Mutating a minibinder against a Rap1a immunity protein

The target is a Rap1a immunity protein domain-containing protein from Alphaproteobacteria.

Target sequence: MLKRKIAQNARKAAASLALCLASTPFAFPQAQAQTMTAGIIMEKMPQAERFPFVAGVVEGLAYARYARDDKQTKGMKCIYDWFYGKQDRIQDVYQAFNRFKDHMPGAIVAAMVAKECG

Starting binder sequence: SSFSPEEREELARQAKDFLAELLAIYAAYRAKKAEVAANASEEDKDEEYEKVRREKERSKSQLFSDNEDFLDKKAEFLAS

A model of the two together, with the target as the first chain:
């Protein structure tokens, strides 16, 4: 029972990551890739896919920060505290996406992280 | 890239396990904060929150220390 629940959660995480990757401008045969601005994410990306998408951006920023800081973890830990330490942080991100609709979502998240974690 | 398919698979497996442990630390942290909010007197709350925060930081420091080789390899992979 517990092993089945863990495997189920792992499959959901893997499926969510695949859906986030599939939501990139080049994931499907459309005549031309649409620019994935924050407004397009909020308008056209299914709600269930938005959290995994943002979590993937946060993971990339966290590991990039670790490399930038010469393998010191303070900045990486700050990023994880910011995103996972507050239950509804994701709503702050969605509000920023709705406010800055013409900006790239990764740039918005990166700016929020920079404000919080330097 | 300089990473073989086998190395990439191992990195992916380690990343999943590391994230699962990290999320468990934050889930416990949020649950203990909620317990303090519900149960601690107003006089004791600041000290109890600080204890919960320190426990989270200790757990994270142990997790990061135990996974230093993985973190280094993952950062190297993403930079390549």
């Amino acid at each position: 029972m517990l092993k089945r629940k863990i495997a189920q959660n792992a499959r959901k995480a893997a499926a969510s990551l695949a859906l986030c990757l599939a939501s990139t401008p080049f994931a499907f045969p459309q005549a031309q890739a649409q620019t994935m601005t924050a407004g397009i994410i909020m308008e056209k990306m299914p709600q269930a896919e938005r959290f995994p998408f943002v979590a993937g951006v946060v993971e990339g920023l966290a590991y990039a920060r670790y490399a930038r800081d010469d393998k010191q973890t303070k900045g990486m830990k700050c990023i994880y505290d910011w995103f996972y330490g507050k239950q509804d942080r994701i709503q702050d991100v969605y509000q920023a996406f709705n406010r800055f609709k013409d900006h790239m979502p990764g740039a918005i998240v990166a700016a929020m992280v920079a404000k919080e974690c330097g | 890239s300089s990473f073989s398919p086998e190395e990439r698979e191992e990195l992916a497996r380690q990343a999943k396990d590391f994230l699962a442990e990290l999320l468990a630390i934050y889930a416990a942290y949020r649950a203990k904060k909620a317990e303090v909010a519900a149960n601690a007197s107003e006089e004791d709350k600041d000290e109890e929150y600080e204890k919960v925060r320190r426990e989270k930081e200790r757990s994270k420091s142990q997790l990061f220390s135990d996974n230093e080789d993985f973190l280094d390899k993952k950062a190297e992979f993403l930079a390549s």

All structures and binding effects here are computed rather than measured, and may be mistaken.

1. Problem: Phe18, in the binder's first helix, only grazes target Tyr63. What does Phe18Met do? Solution: Computed binding goes down, and the starting sequence remains the working design. The mutant has no reliable modelled pose, and so faint an original contact does little to explain the loss.

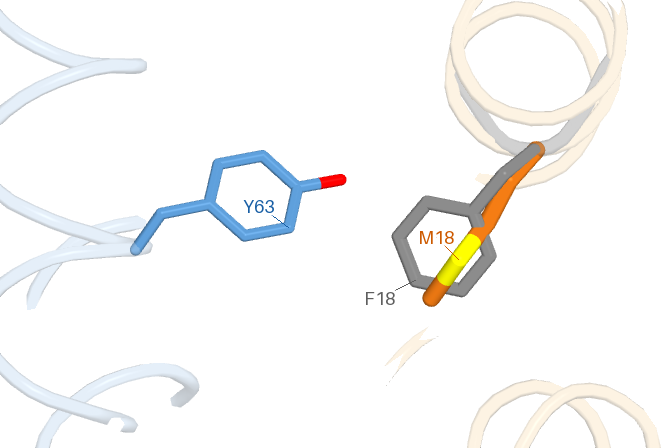
Phe18Met beside target Tyr63, with the old side chain gray, the new one orange and the target's residues blue. In every panel, a dashed line is a polar contact in that particular model; the text goes by what most predictions agree on, which may be fewer bonds.

2. Problem: Phe18Tyr/Leu71Asn changes the same phenylalanine along with a second-helix leucine that rests against target Tyr63, Tyr66 and Met76. How does the pair fare? Solution: It is predicted to be strongly deleterious, with no dependable pose. Polar asparagine may suit that hydrophobic patch poorly, though this mutant cannot separate the two mutations.

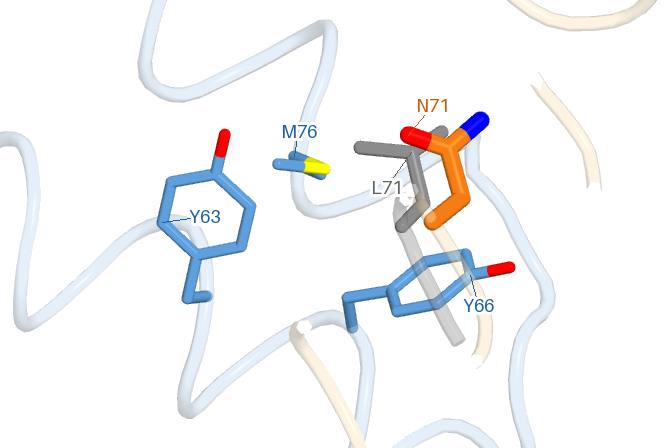
Leu71Asn with target Tyr63, Tyr66 and Met76.

3. Problem: Ser61, in the binder's second helix, hydrogen bonds to target Lys77. What happens with Ser61Gln? Solution: The mutant is less likely to bind, by the model, and its placement is uncertain. Glutamine can also hydrogen bond, but may be too long for this spot.

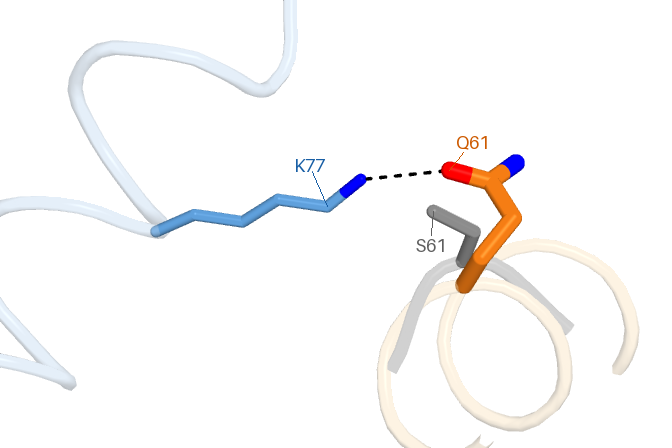
Ser61Gln beside target Lys77.

4. Problem: Binder Leu22 leans on target Tyr80 from the first helix. How does Leu22Met compare? Solution: It is predicted to destabilize the complex. No clear pose emerges, but flexible methionine may fit the aromatic ring less snugly than branched leucine.

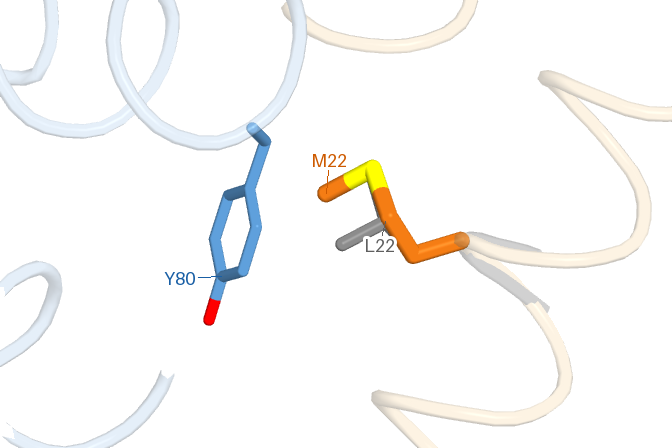
Leu22Met beside target Tyr80.

5. Problem: What does Phe18Tyr do alone, adding a hydroxyl to the ring that brushes target Tyr63? Solution: Computed binding goes up sharply, and this becomes the working design. Tyr18 packs against target Tyr63 and Tyr80 and hydrogen bonds to the latter, which probably anchors the ring. Among other shifts, binder Leu19 meets target Glu59, and target Lys77 trades its contacts with binder Lys60 and Ser61 for a salt bridge to binder Glu57. Leu71Asn now looks responsible for the loss in mutant 2.

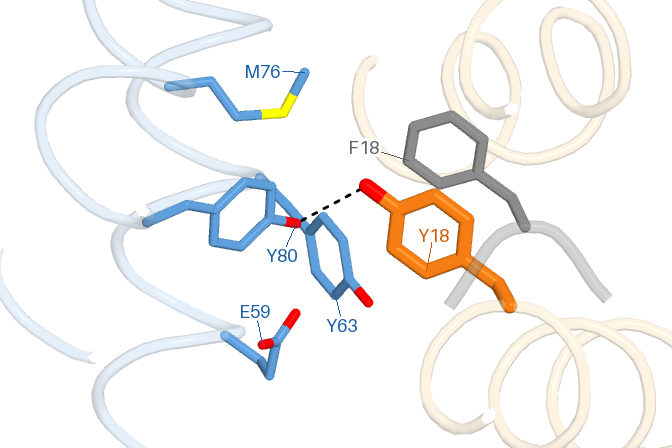
Phe18Tyr with target Glu59, Tyr63, Met76 and Tyr80.

6. Problem: Asp72, in the binder's second helix, hydrogen bonds to target Tyr66 and forms a salt bridge with target Lys71. Does Asp72Glu make a difference? Solution: The model finds the mutant far less likely to bind and cannot place it reliably. The charge is unchanged, so these contacts may depend on aspartate's shorter reach.

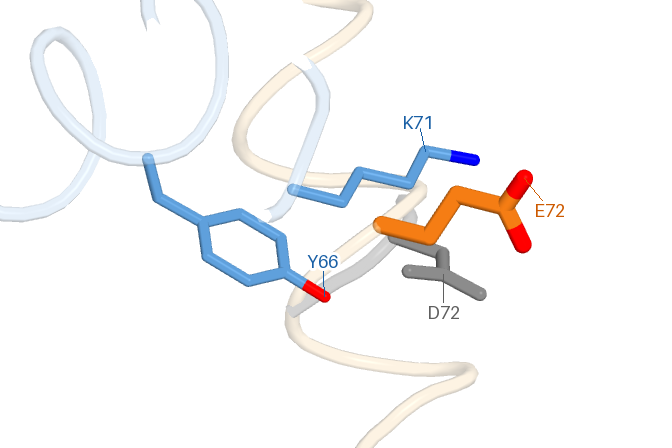
Asp72Glu with target Tyr66 and Lys71.

7. Problem: Binder Lys56 and Lys60, both in the second helix, form salt bridges with target Asp81. What follows from Lys56Glu/Lys60Gln? Solution: Computed binding drops steeply, leaving no trustworthy pose. Both positive charges are gone and the new glutamate may repel target Asp81, although neither mutation is tested alone.

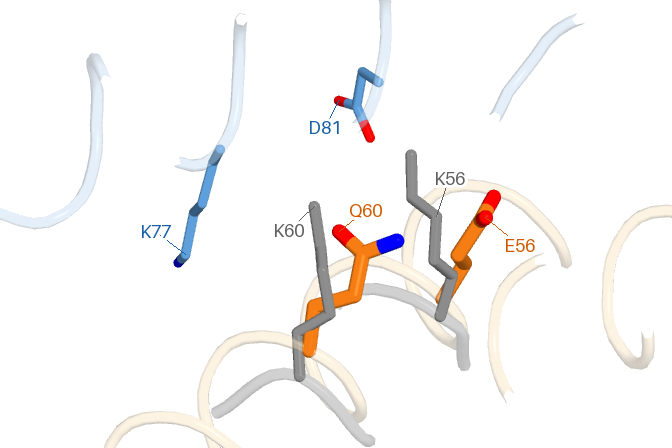
Lys56Glu/Lys60Gln with target Lys77 and Asp81.

8. Problem: Lys60Leu replaces just one of the lysines paired with target Asp81. What is the effect? Solution: It is predicted to stabilize the complex greatly, and joins the working design. Leu60 gives up the salt bridge and lies against target Lys77, while binder Arg30 gains contact with target Lys86. Leucine plausibly suits the hydrocarbon stem of Lys77 without bringing a like charge near it, and binder Lys56 still pairs with Asp81.

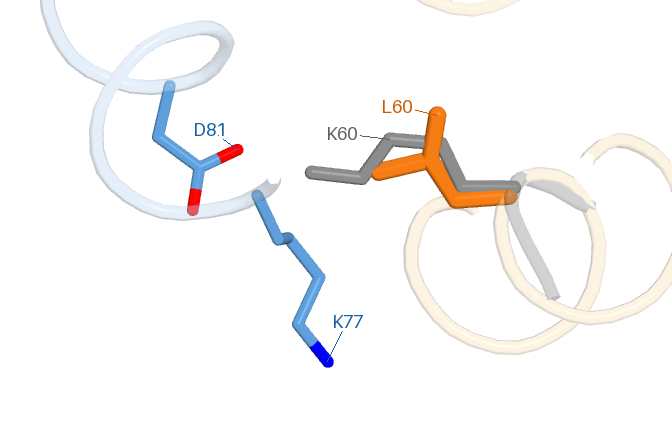
Lys60Leu with target Lys77 and Asp81.

9. Problem: Ala75, late in the binder's second helix, touches target Tyr66 and Ala67. What does the bulkier Ala75Val do? Solution: It is predicted to be neutral and is not kept. Valine touches the same residues, while binder Asp72 loses its hydrogen bond to target Tyr66, perhaps offsetting any extra packing.

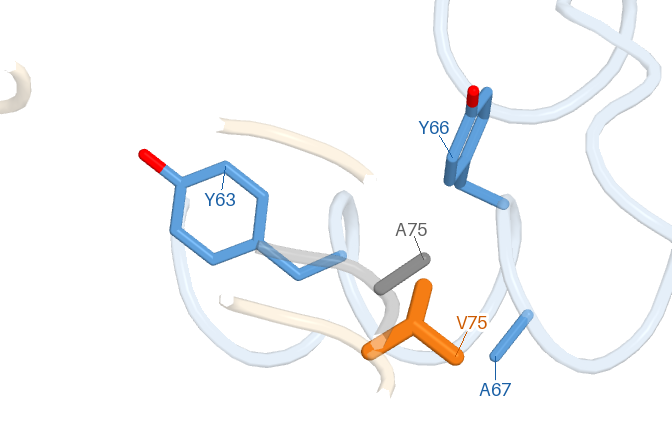
Ala75Val with target Tyr63, Tyr66 and Ala67.

10. Problem: Binder Tyr18 contacts target Tyr63 and Tyr80, and binder Asp72 engages target Tyr66 and Lys71. How does Tyr18Asn/Asp72Ile fare? Solution: Computed binding goes down a long way, and the pose is unresolved. Losing the aromatic ring, the carboxylate or both could be the cause.

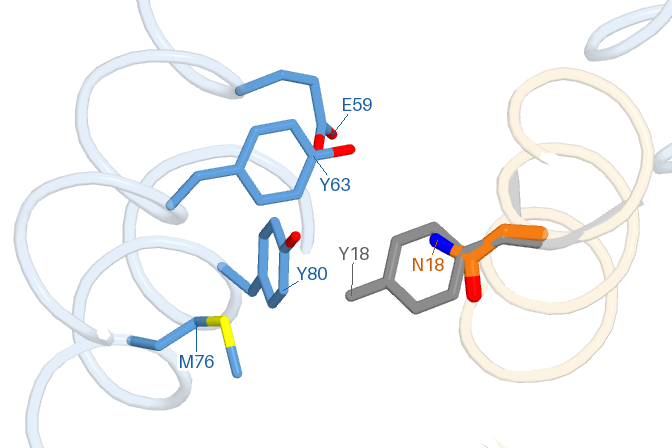
Tyr18Asn with target Glu59, Tyr63, Met76 and Tyr80.

11. Problem: In the binder's first helix, Leu23 touches target Ala14 and Tyr84, while Tyr26 lies across target Tyr80, Asp81, Tyr84 and Gly85 and hydrogen bonds to Asp81. What about Leu23Val/Tyr26Asn? Solution: The pair is predicted to destabilize the complex severely, with no convincing pose. Both side chains shrink, so either may leave a gap around target Tyr84.

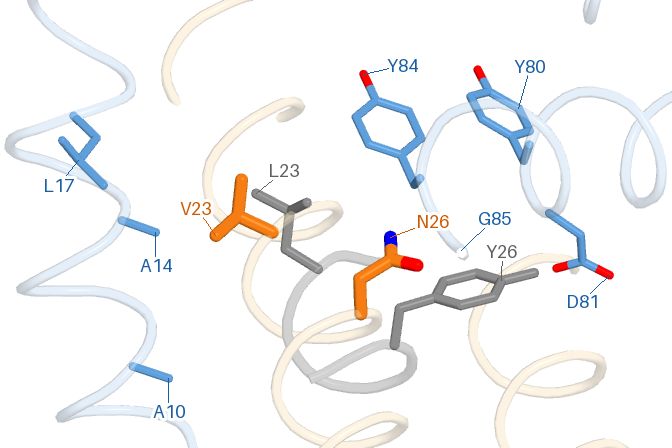
Leu23Val/Tyr26Asn with target residues including Ala14, Tyr80, Asp81 and Tyr84.

12. Problem: Tyr18Ile puts a branched aliphatic group where tyrosine meets target Tyr63 and hydrogen bonds to target Tyr80. What results? Solution: The mutation is predicted to be deleterious. Ile18 makes no lasting contact with the target, suggesting that hydrophobicity cannot replace tyrosine's reach and hydroxyl.

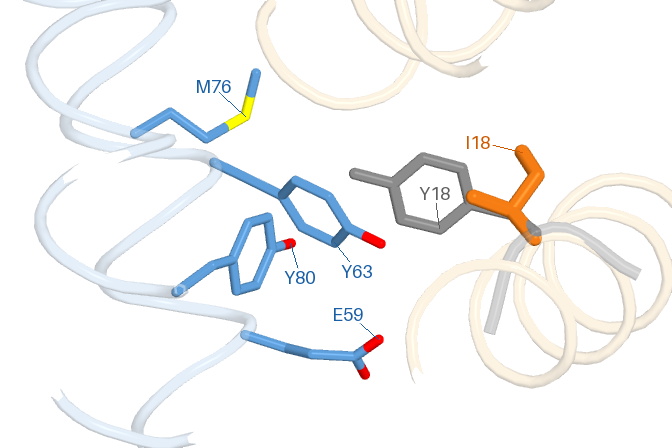
Tyr18Ile with target Glu59, Tyr63, Met76 and Tyr80.

13. Problem: Arg30, in the binder's first helix, runs along target Gly85, Lys86 and Gln87, hydrogen bonding to Gln87 and the Tyr84 backbone. How does Arg30His compare? Solution: Computed binding holds about level, and arginine stays. Histidine keeps the packing and backbone bond, which may be what matters, but not the bond to Gln87. Elsewhere, binder Tyr18 gains packing with target Tyr80, while binder Lys33 and Asp72 lose polar links to target Gly85 and Lys71, respectively.

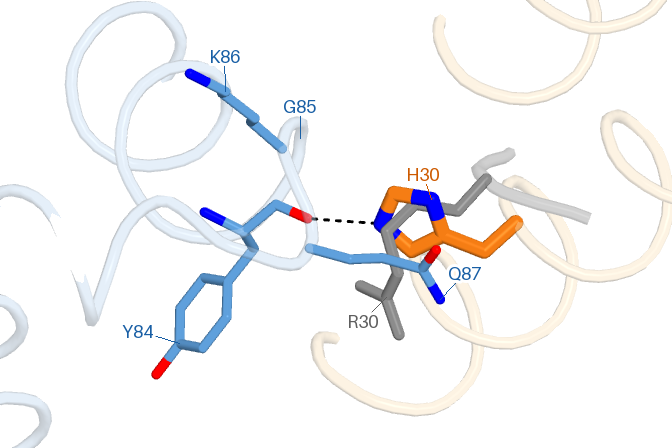
Arg30His with target Tyr84, Gly85, Lys86 and Gln87.

14. Problem: Val52, in the binder's second helix, has no persistent target contact. Does Val52Ala matter? Solution: The model rates it about as likely to bind, and it is set aside. Alanine makes no regular contact either, as expected for a position away from the interface.

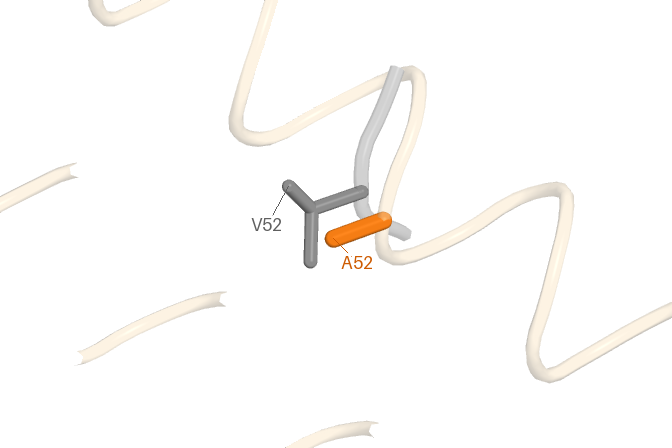
Val52Ala, with no target residue near enough to draw.

15. Problem: Binder Ala20 touches target Arg11 from the first helix. What does Ala20Gly change? Solution: The predicted effect is neutral, so alanine remains. The contact disappears with the methyl group, which suggests it contributes little.

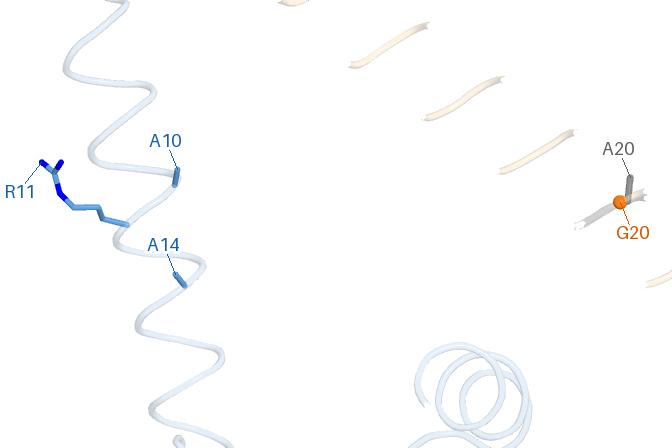
Ala20Gly with target Ala10, Arg11 and Ala14.

16. Problem: Binder Arg30 engages target Tyr84 through Gln87, while Glu57 in the binder's second helix now only skims target Lys77. What comes of Arg30Leu/Glu57Asp? Solution: The mutant is much less likely to bind, by the model. The binder adopts a different pose, with Leu30 against target Met36 and Met45 and Asp57 lacking a steady partner. Leucine's inability to make side-chain hydrogen bonds may matter, but the two effects cannot be separated.

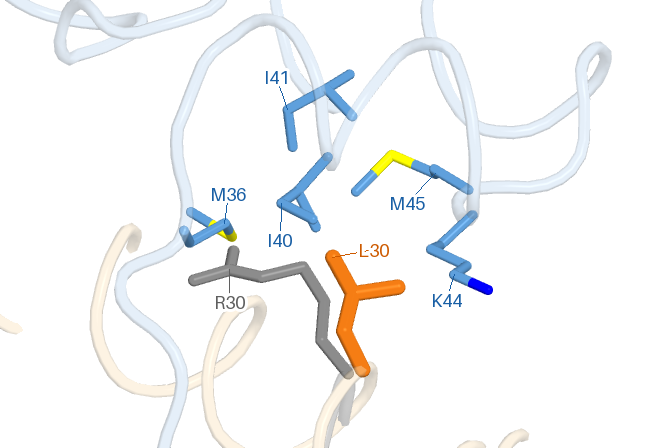
Arg30Leu with target Met36, Ile40, Ile41, Lys44 and Met45.

17. Problem: Ala15, in the binder's first helix, has no stable target contact, and binder Leu71 sits against target Tyr63, Tyr66 and Met76. What does Ala15Arg/Leu71Ile do? Solution: The pair is predicted to be beneficial, and both enter the working design. Arg15 forms a salt bridge with target Glu59, while Ile71 keeps target Tyr66 and Met76 but loses Tyr63. Binder Leu22 also loses contact with target Tyr84. The new charge pair is a plausible reason for the gain, but neither mutation is isolated.

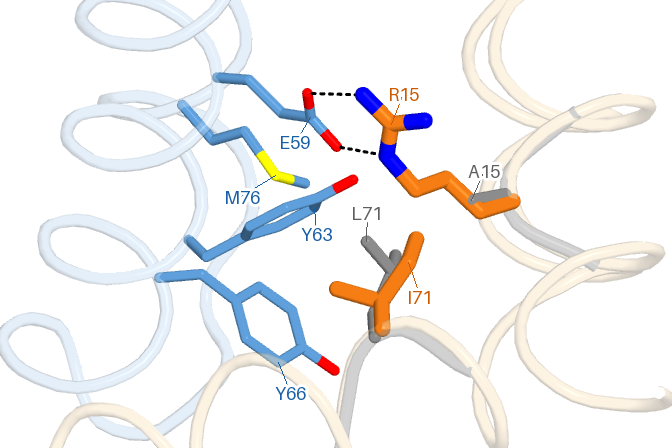
Ala15Arg/Leu71Ile with target Glu59, Tyr63, Tyr66 and Met76.

18. Problem: Leu78, near the binder's C terminus, covers target Gly60, Tyr63 and Ala64. How does Leu78Trp fare? Solution: Computed binding is essentially unchanged, and leucine stays. Tryptophan covers the same residues, so its larger ring apparently fits without adding much.

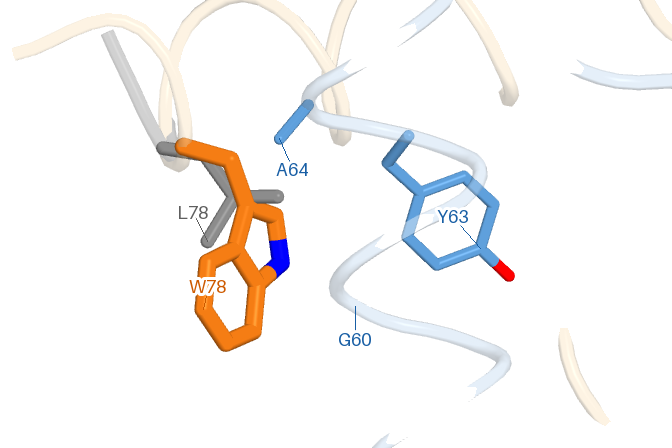
Leu78Trp with target Gly60, Tyr63 and Ala64.

19. Problem: Binder Tyr26 spans target Tyr80, Asp81, Tyr84 and Gly85, hydrogen bonding to the side chain and backbone of Asp81. What happens with Tyr26Leu? Solution: It is predicted to destabilize the complex. Leu26 retains only target Tyr80 and Tyr84. Binder Tyr18 and Lys56 gain packing against target Tyr80 and Asp81, respectively, but this seemingly cannot replace the ring and its hydrogen bonds.

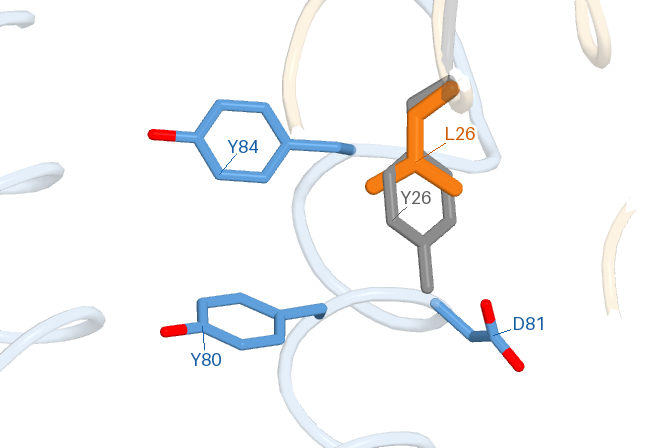
Tyr26Leu with target Tyr80, Asp81 and Tyr84.

The best design overall is mutant 17, which carries Ala15Arg/Phe18Tyr/Lys60Leu/Leu71Ile. Its computed binding is far above that of the starting binder, and its interface is modelled with confidence.

Final binder sequence: SSFSPEEREELARQRKDYLAELLAIYAAYRAKKAEVAANASEEDKDEEYEKVRREKERSLSQLFSDNEDFIDKKAEFLAS

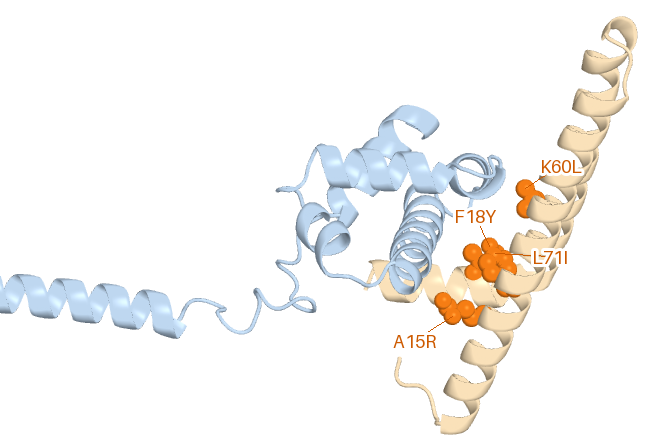
The final complex, with the target pale blue, the binder pale orange and the side chains that differ from the start as orange spheres.

The predictions favor a binder that covers the target's tyrosines with hydrophobic side chains and secures them with well-placed hydrogen bonds. On the first helix, that means tyrosines at 18 and 26, bonding to target Tyr80 and Asp81, with leucines at 22 and 23 between them. Position 30 accepts arginine or histidine, both of which bond to the backbone of target Tyr84. Arginine at 15, facing target Glu59, is favored together with isoleucine at 71.

On the second helix, the model prefers leucine to lysine at 60 beside target Lys77, a hydrophobic residue at 71 against target Tyr66 and Met76, and aspartate at 72 near target Lys71. Binder Lys56 supplies a positive partner for target Asp81, and binder Phe64 and Phe70 add packing, though neither phenylalanine is varied. Extra bulk at 75 or 78 brings no predicted gain, nor does trimming 20 or 52. The predictions argue against aliphatic replacements for either tyrosine, methionine at 22, longer polar side chains at 61 and 72, and probably a polar residue at 71 or an acidic one at 56.